# Side-chain replacements in a minibinder against a zinc ribbon domain protein

The target is a zinc ribbon domain protein, and the sequence used here may represent one domain of it. The binding site lies on its helices, where leucine, isoleucine and phenylalanine side chains form a largely hydrophobic surface interspersed with polar residues.

Target sequence: MLPEFLSATSAIKSSLEIIKAIQEIKDTSQIQQKTIELNSIILDLQNSLFSLRDAHADITNRHAELEKEMRNIREQKTQFKRYVLHQLPMGGFVYRYQPTRNDHTPAHDICTNCMSNGKKSILQKETRCFAAFGDETISSEYLVCPMCKHEILSSKT

Starting minibinder, 64 residues: MLKKEFKEFLEAIKKIAGTEEQKEIVDEFIEALDNSDDENLFDDMIDIADKFKILIKLQNGLTS

Modelled complex:
């Protein structure tokens, strides 16, 4: 329970006790003294209500921030919805785009490391050629993440 | 919850009011509280508390 709420409730209850005491007093001078005391407690109540209003506004703002964060998380999940974990022939893992009907998006794979951090990074092909025995050249194809620089061997000729 | 307790406070004030005019003023405070929505509740309670301080001062002055 918020301290500001308890403070406001306590001030109201103290004011009620003073009001009940005033009901039993017939002396005008004593009523005026109790009224002065009541005014002091009403000032405390007003200060507690200001504090409570501020606390309520803070909670409302934090709730709105959490709702915004939840929307961002849902949008990120929607962003990655069409990607399925795929194992490449040499054993590495990527997230591969799964197109829907009438989807003109080109085929691509994204980095698993960046996806785990909520980042979409499309892997770029890089071909590396090396001389091998005899006249044949060995060609290795890598998928390279431009964001985190992770490299995945995708094929070998 | 705080709205209900504040309303009980206003009703107790109404019982100790010395004149029908003061009771009518407190009834106006109660109506304003009842009509207050969640968005304005604390602002409305703060305003009522401020007006009640003025009413206390007028009760001591005994001027019409």
């Amino acid at each position: 329970m918020l301290p500001e709420f308890l403070s406001a409730t306590s001030a109201i209850k103290s004011s009620l006790e003073i009001i009940k005491a005033i009901q039993e007093i017939k002396d005008t001078s004593q009523i005026q003294q109790k009224t002065i005391e009541l005014n002091s407690i009403i000032l405390d109540l007003q200060n507690s209500l200001f504090s409570l209003r501020d606390a309520h506004a803070d909670i409302t703002n934090r709730h709105a921030e959490l709702e915004k964060e939840m929307r961002n998380i849902r949008e990120q999940k929607t962003q990655f919805k069409r990607y399925v974990l795929h194992q490449l022939p040499m054993g590495g893992f990527v997230y591969r785009y799964q197109p829907t009907r009438n989807d003109h998006t080109p085929a691509h794979d994204i980095c698993t490391n960046c996806m785990s951090n909520g980042k979409k990074s499309i892997l770029q092909k890089e071909t590396r050629c090396f001389a091998a025995f005899g006249d044949e050249t060995i060609s290795s194809e890598y998928l390279v993440c431009p964001m985190c620089k992770h490299e995945i061997l995708s094929s070998k000729t | 919850m705080l709205k209900k307790e504040f309303k009980e406070f206003l009703e107790a004030i109404k019982k100790i009011a010395g004149t029908e005019e003061q009771k009518e003023i407190v009834d106006e405070f109660i109506e304003a509280l009842d009509n207050s929505d969640d968005e304005n509740l604390f602002d409305d309670m703060i305003d009522i508390a401020d007006k009640f301080k003025i009413l206390i001062k007028l009760q001591n002055g005994l001027t019409s």

The binder meets this surface with its first and third helices. Helix 1 covers target residues including F5, I12, L16 and I19, while helix 3 follows the target from L38 to H56. All structures and binding changes described here are computed, not measured. Each variant is made from, and compared with, the parent sequence, meaning the best design up to that point.

## 1. K53M/I56L

The K53M/I56L variant, set against the starting design, is predicted to be a much stronger binder. Both positions lie in helix 3. Binder K53 rests against target I42 and L43 and hydrogen-bonds to target Q46; methionine gives up that bond, keeps the hydrophobic contacts and adds target N39. Binder L56 retains the isoleucine's contact with target L38 and extends to T35 and N39, while binder F9 also reaches target L38.

Broader packing without a charge beside the hydrophobic surface plausibly outweighs the lost hydrogen bond, although neither replacement can be credited alone. Both are carried forward.

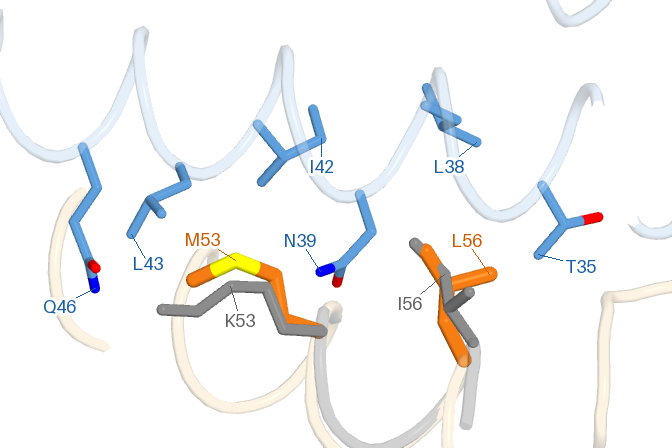
K53M/I56L beside target T35, L38, N39, I42, L43 and Q46, with old side chains in gray, new ones in orange and target residues in blue. The close-ups each come from a single predicted structure, whose polar contacts are dashed; only those that persist from model to model count as bonds in the text.

## 2. I16Y/A49K

Given I16Y/A49K, predicted binding drops sharply. In the parent sequence, I16 of helix 1 lies against target I19 and Q23, and A49 of helix 3 only grazes target I42 and Q46. The variant cannot be placed reliably on the target, so its contacts are unknown. Tyrosine may be too bulky, or lysine may bring a charge into a confined space. Neither is kept.

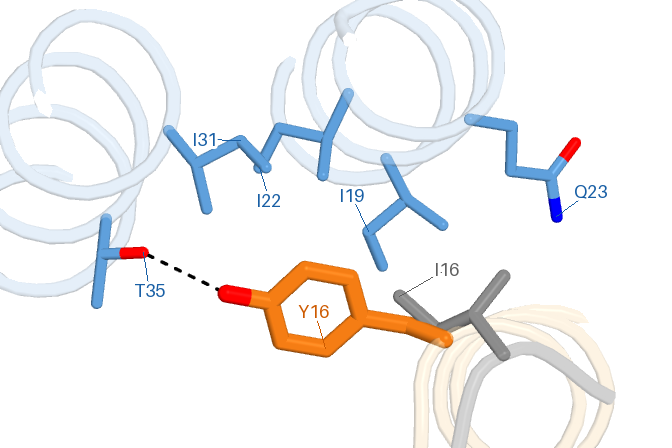
I16Y with target I19, I22, Q23, I31 and T35.

## 3. D43Q/M45W

Introduced into the parent sequence, D43Q/M45W produces a large loss in modelled binding. In helix 3, binder D43 forms a salt bridge with target R53, and binder M45 contacts target L49. No dependable bound arrangement emerges for the variant. Neutral glutamine cannot preserve the charge pair, and a rigid indole may not fit where flexible methionine does, so either could be responsible. The parent sequence stands.

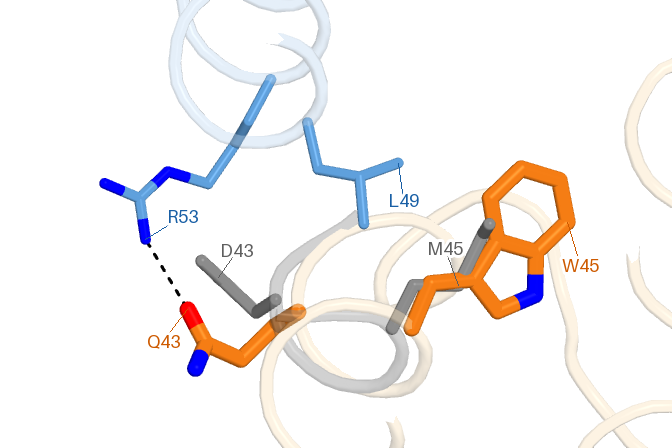
D43Q/M45W with target L49 and R53.

## 4. F42L/L62I

Binding after F42L/L62I is predicted to be reduced. In helix 3, binder F42 spans target L52, R53 and H56, whereas leucine no longer reaches the histidine. Near the end of that helix, binder L62 brushes target I19, and isoleucine finds no consistent partner. Binder F9 also loses target L38. The missing aromatic ring is a likely cause, though it is not tested alone here, and the pair is discarded.

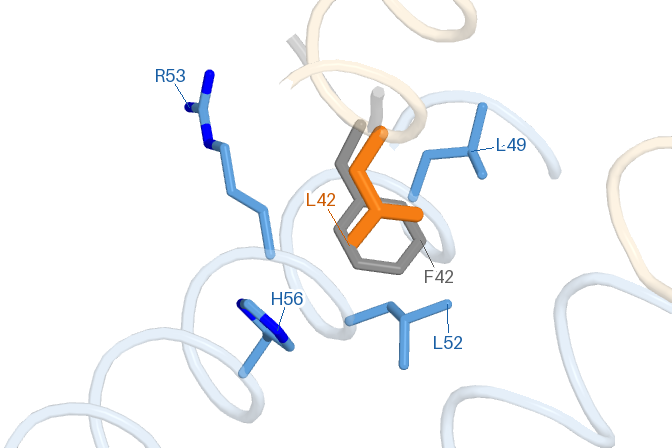
F42L with target L49, L52, R53 and H56.

## 5. E5Q/T63L

Bearing E5Q/T63L, the binder is expected to bind the target more strongly. In helix 1, binder Q5 keeps the glutamate's contact with target I12 and adds T9. At the end of helix 3, binder T63 has only a glancing contact with target I31, whereas leucine settles against target I22. Removing a charge beside one isoleucine and offering a hydrophobic partner to another could both help. The two replacements enter the parent sequence together.

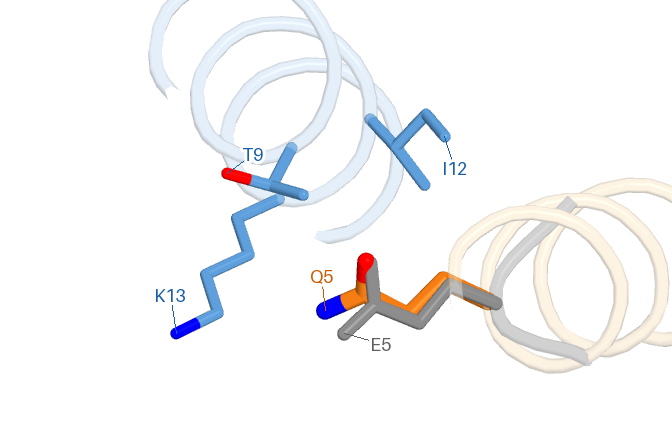
E5Q with target T9, I12 and K13.

## 6. D43N/I46H

The D43N/I46H variant is computed to be a far weaker binder than the parent sequence. Binder I46, in helix 3, sits against target Q46, L49 and F50, and its backbone hydrogen-bonds to that glutamine. The variant's position on the target is uncertain. Histidine would present a polar ring to a mostly hydrophobic patch, while asparagine would forfeit the salt bridge from binder D43 to target R53. Either may account for the loss, and neither is retained.

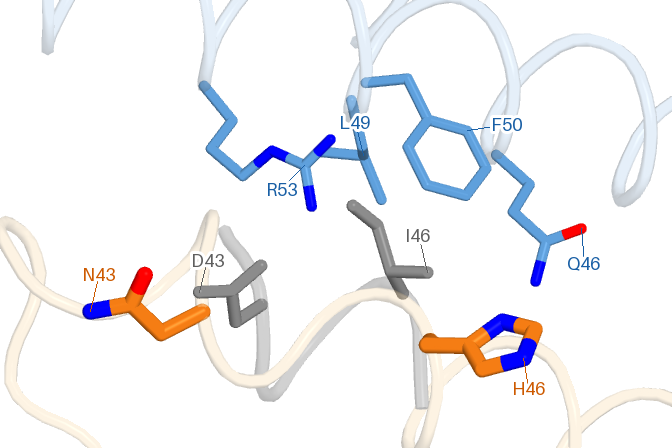
D43N/I46H laid onto the parent's pose, with target Q46, L49, F50 and R53.

## 7. E8D/M45K

With E8D/M45K, modelled binding falls steeply. Binder E8, in helix 1, scarcely meets target L16, whereas binder M45 packs directly against target L49. No trustworthy complex is obtained from which to read new contacts. A charge facing that leucine seems more damaging than shortening a peripheral acid, although aspartate is also less favorable in a helix. The parent sequence is unchanged.

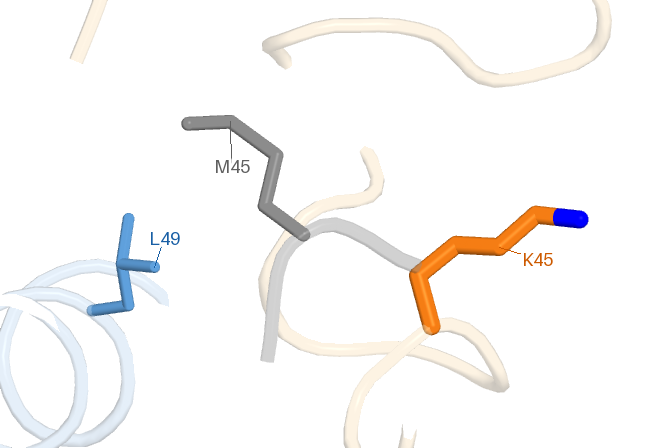
M45K laid onto the parent's pose, with target L49.

## 8. M45A

On its own, M45A produces a large loss in predicted binding. The variant has no well-defined binding mode, and alanine is probably too short to reproduce the methionine's contact with target L49. This single replacement establishes that binder position 45 matters to the prediction. Together with the tryptophan and lysine variants, it suggests a need for a long, flexible, nonpolar side chain. Methionine stays.

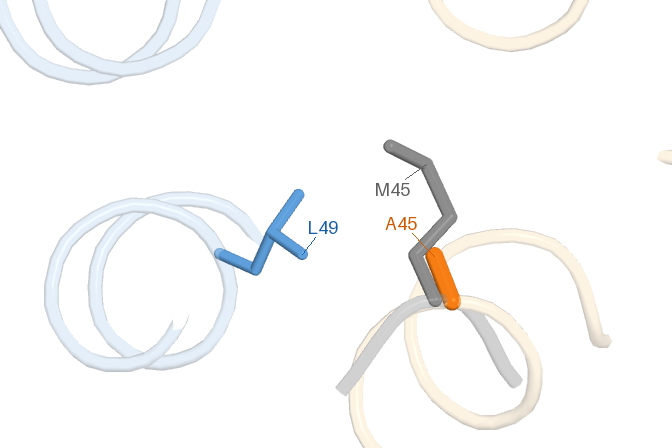
M45A with target L49.

## 9. F6W

After F6W, computed binding is reduced. Binder F6, in helix 1, bridges target I12 and L45. Tryptophan keeps both and adds target I42, while binder A49 comes to rest against target Q46. The contacts therefore do not explain the decline, and a more extensive interface is not necessarily a better one. Phenylalanine is retained.

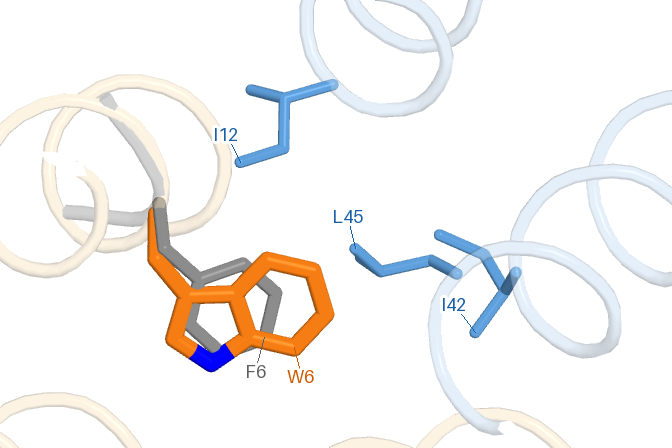
F6W with target I12, I42 and L45.

## 10. F42T

Bearing F42T, the binder is predicted to bind much less strongly. Its placement becomes unreliable once the ring covering target L52, R53 and H56 is removed. Threonine is small, polar and a poorer helix former, so it probably cannot cover the same patch. The milder loss with F42L/L62I is consistent with leucine preserving part of that coverage. Binder F42 remains.

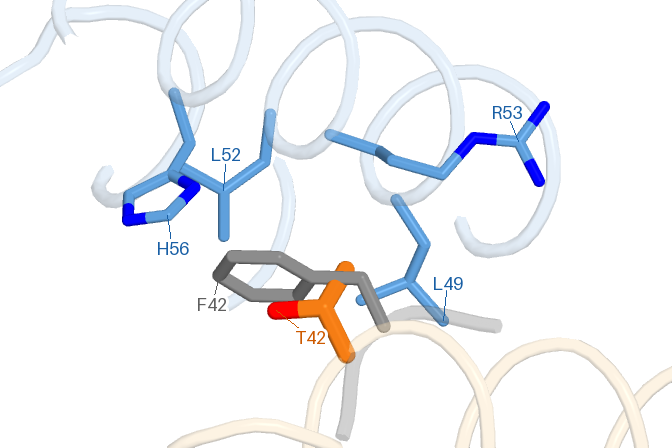
F42T with target L49, L52, R53 and H56.

## 11. F6W/L56S

Set against the parent sequence, F6W/L56S is a weaker binder in the prediction. Binder W6 keeps target L45 and gains I42, but this time loses I12. Binder S56 exchanges leucine's packing against target T35, L38 and N39 for a hydrogen bond to N39.

Elsewhere, binder A12 and A49 engage target I19 and Q46, respectively, while binder L2, F9 and L63 lose target T9, L16 and I22. Since F6W is unfavorable alone, the serine's own effect is unclear, but its hydrogen bond does not rescue the variant. Neither replacement is adopted.

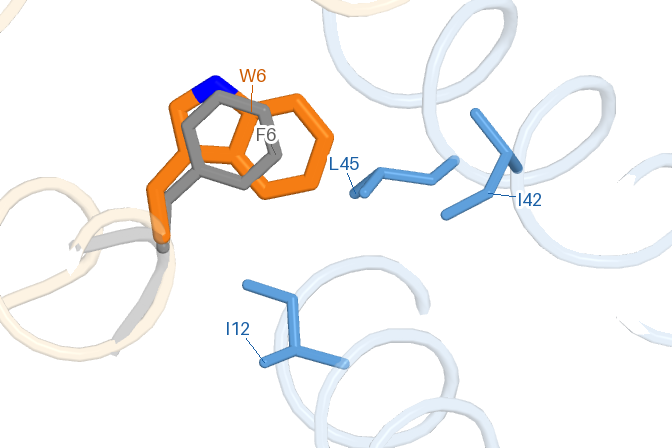
F6W in the F6W/L56S variant, with target I12, I42 and L45.

## 12. A49I/M53F

Given A49I/M53F, predicted binding drops. Binder I49 presses against target L45 and Q46, where alanine only skims the surface, and binder F53 has the same target partners as methionine: N39, I42 and L43. Binder D50 gains a hydrogen bond to target Q46, and binder A12 and L63 pick up target I19 and T35, respectively.

However, binder L2 loses target T9, and binder F9 loses target L16 and L38. Added bulk on helix 3 may shift the binder at the expense of helix 1. The parent sequence is kept.

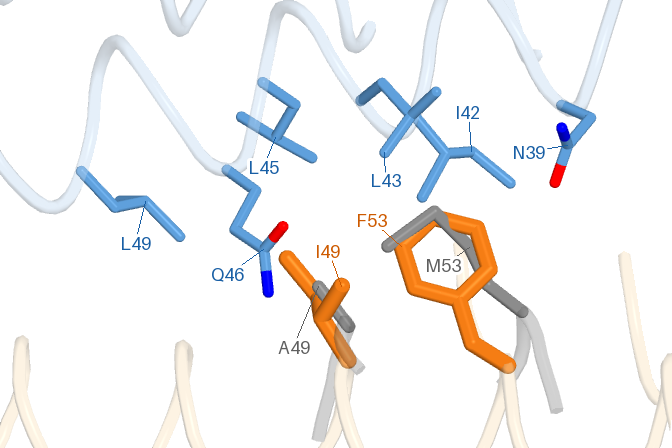
A49I/M53F with target N39, I42, L43, L45, Q46 and L49.

## 13. I16Y/F52P

Introduced into the parent sequence, I16Y/F52P produces a severe loss in computed binding. Binder F52 normally contacts target L38 and I42, and binder I16 contacts target I19 and Q23, but the variant yields no credible complex for comparison. Proline lacks the backbone amide hydrogen used in helical bonding and could distort helix 3. The tyrosine, shared with variant 2, may also contribute. Both are set aside.

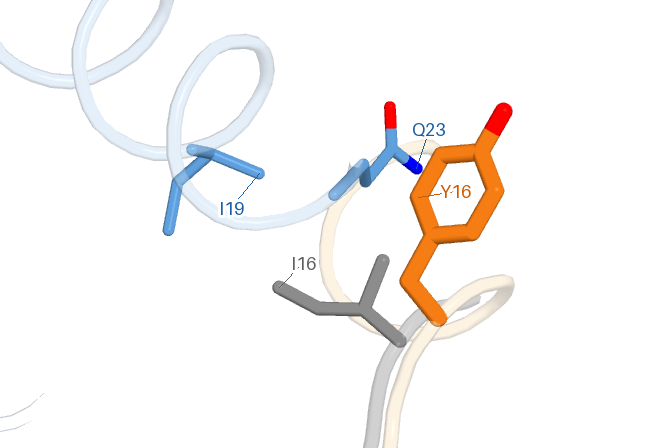
I16Y laid onto the parent's pose, with target I19 and Q23.

## 14. I16Y/I46V

Binding after I16Y/I46V is predicted to be greatly reduced, and the bound geometry is unresolved. Valine preserves the branched, hydrophobic character of binder I46, though with less reach toward target L49 and F50. A large loss alongside so conservative a change strengthens the suspicion that tyrosine fits poorly against target I19 and Q23. Without I16Y alone, this remains an inference. Neither replacement is carried forward.

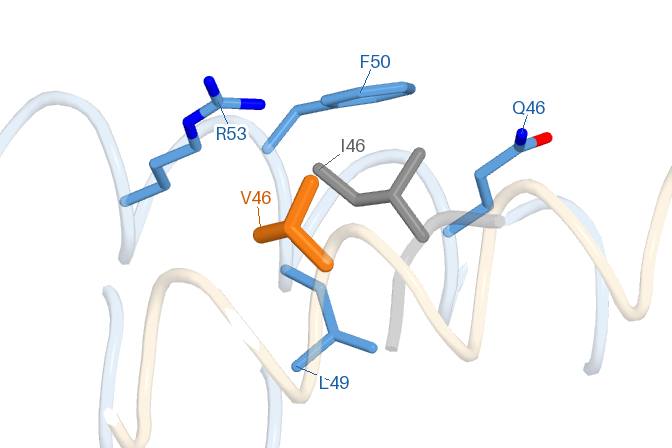
I46V with target Q46, L49, F50 and R53.

## 15. F9L/F52W

Bearing F9L/F52W, the binder is expected to bind far less strongly. Binder F9 reaches from helix 1 to target S15, L16, I19, L38 and I42, sharing the last two with binder F52. The variant's contacts cannot be assigned with confidence. Leucine may underfill this central space, or tryptophan may crowd it, and the two effects cannot be separated. The parent sequence stands.

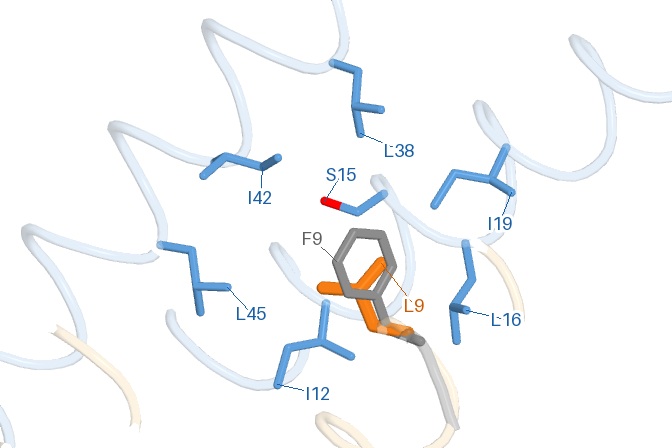
F9L with target I12, S15, L16, I19, L38, I42 and L45.

## 16. F52I

The F52I variant, set against the parent sequence, is predicted to be a stronger binder. Whereas phenylalanine packs against target L38 and I42, isoleucine makes only marginal contact with I42, so the local contacts do not explain the gain.

Along helix 1, binder A12, K15 and I16 gain target I19, Q23 and I22, respectively, while binder L2 loses target A8 and T9 and binder F6 loses target I12. A smaller side chain that, unlike proline, preserves helical bonding may let the later turns of helix 1 settle closer to the target. F52I is retained.

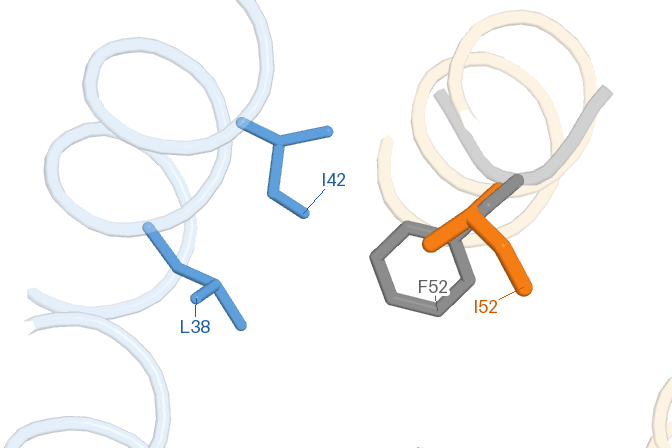
F52I with target L38 and I42.

## The resulting design and the preferences of the target

The best design overall carries E5Q/F52I/K53M/I56L/T63L. It is predicted to bind far more strongly than the starting design, and its interface is modelled with confidence.

Final sequence: MLKKQFKEFLEAIKKIAGTEEQKEIVDEFIEALDNSDDENLFDDMIDIADKIMILLKLQNGLLS

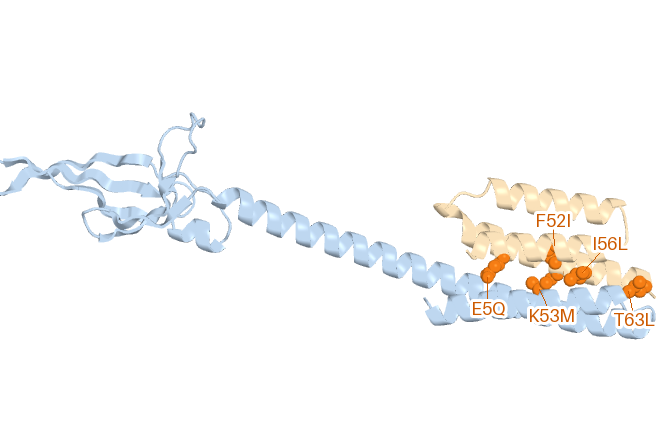
The final complex, with the target in pale blue, the binder in pale orange and side chains that differ from the start as orange spheres.

The predictions favor a mostly hydrophobic face spread over two binder helices. On helix 1, they favor phenylalanine at position 6 against target L45, phenylalanine at 9 against target S15, I19 and I42, and isoleucine at 16 against target I19, I22 and Q23. Neutral glutamine at binder position 5 appears to suit target T9 and I12.

On helix 3, single replacements give the clearest support to an aromatic ring at position 42 over target L52, R53 and H56, methionine at 45 against target L49, and isoleucine rather than phenylalanine at 52. Paired replacements suggest keeping an acid at binder position 43 for target R53, isoleucine at 46 for target L49 and F50, and a small residue at 49. They also favor binder M53 and L56 along the target stretch from T35 to L43, and leucine at binder position 63. In the final complex that leucine meets target Q32, which also hydrogen-bonds with binder N60.

The predictions disfavor small side chains at binder positions 42 and 45 and tryptophan at 6. With less certainty, because the changes come in pairs, they argue against tyrosine at 16, lysine at 45 or 49, loss of the charge at 43, and proline or tryptophan at 52. Overall, they favor nonpolar side chains sized to let both helices sit against the target over bulkier ones that merely add local contact.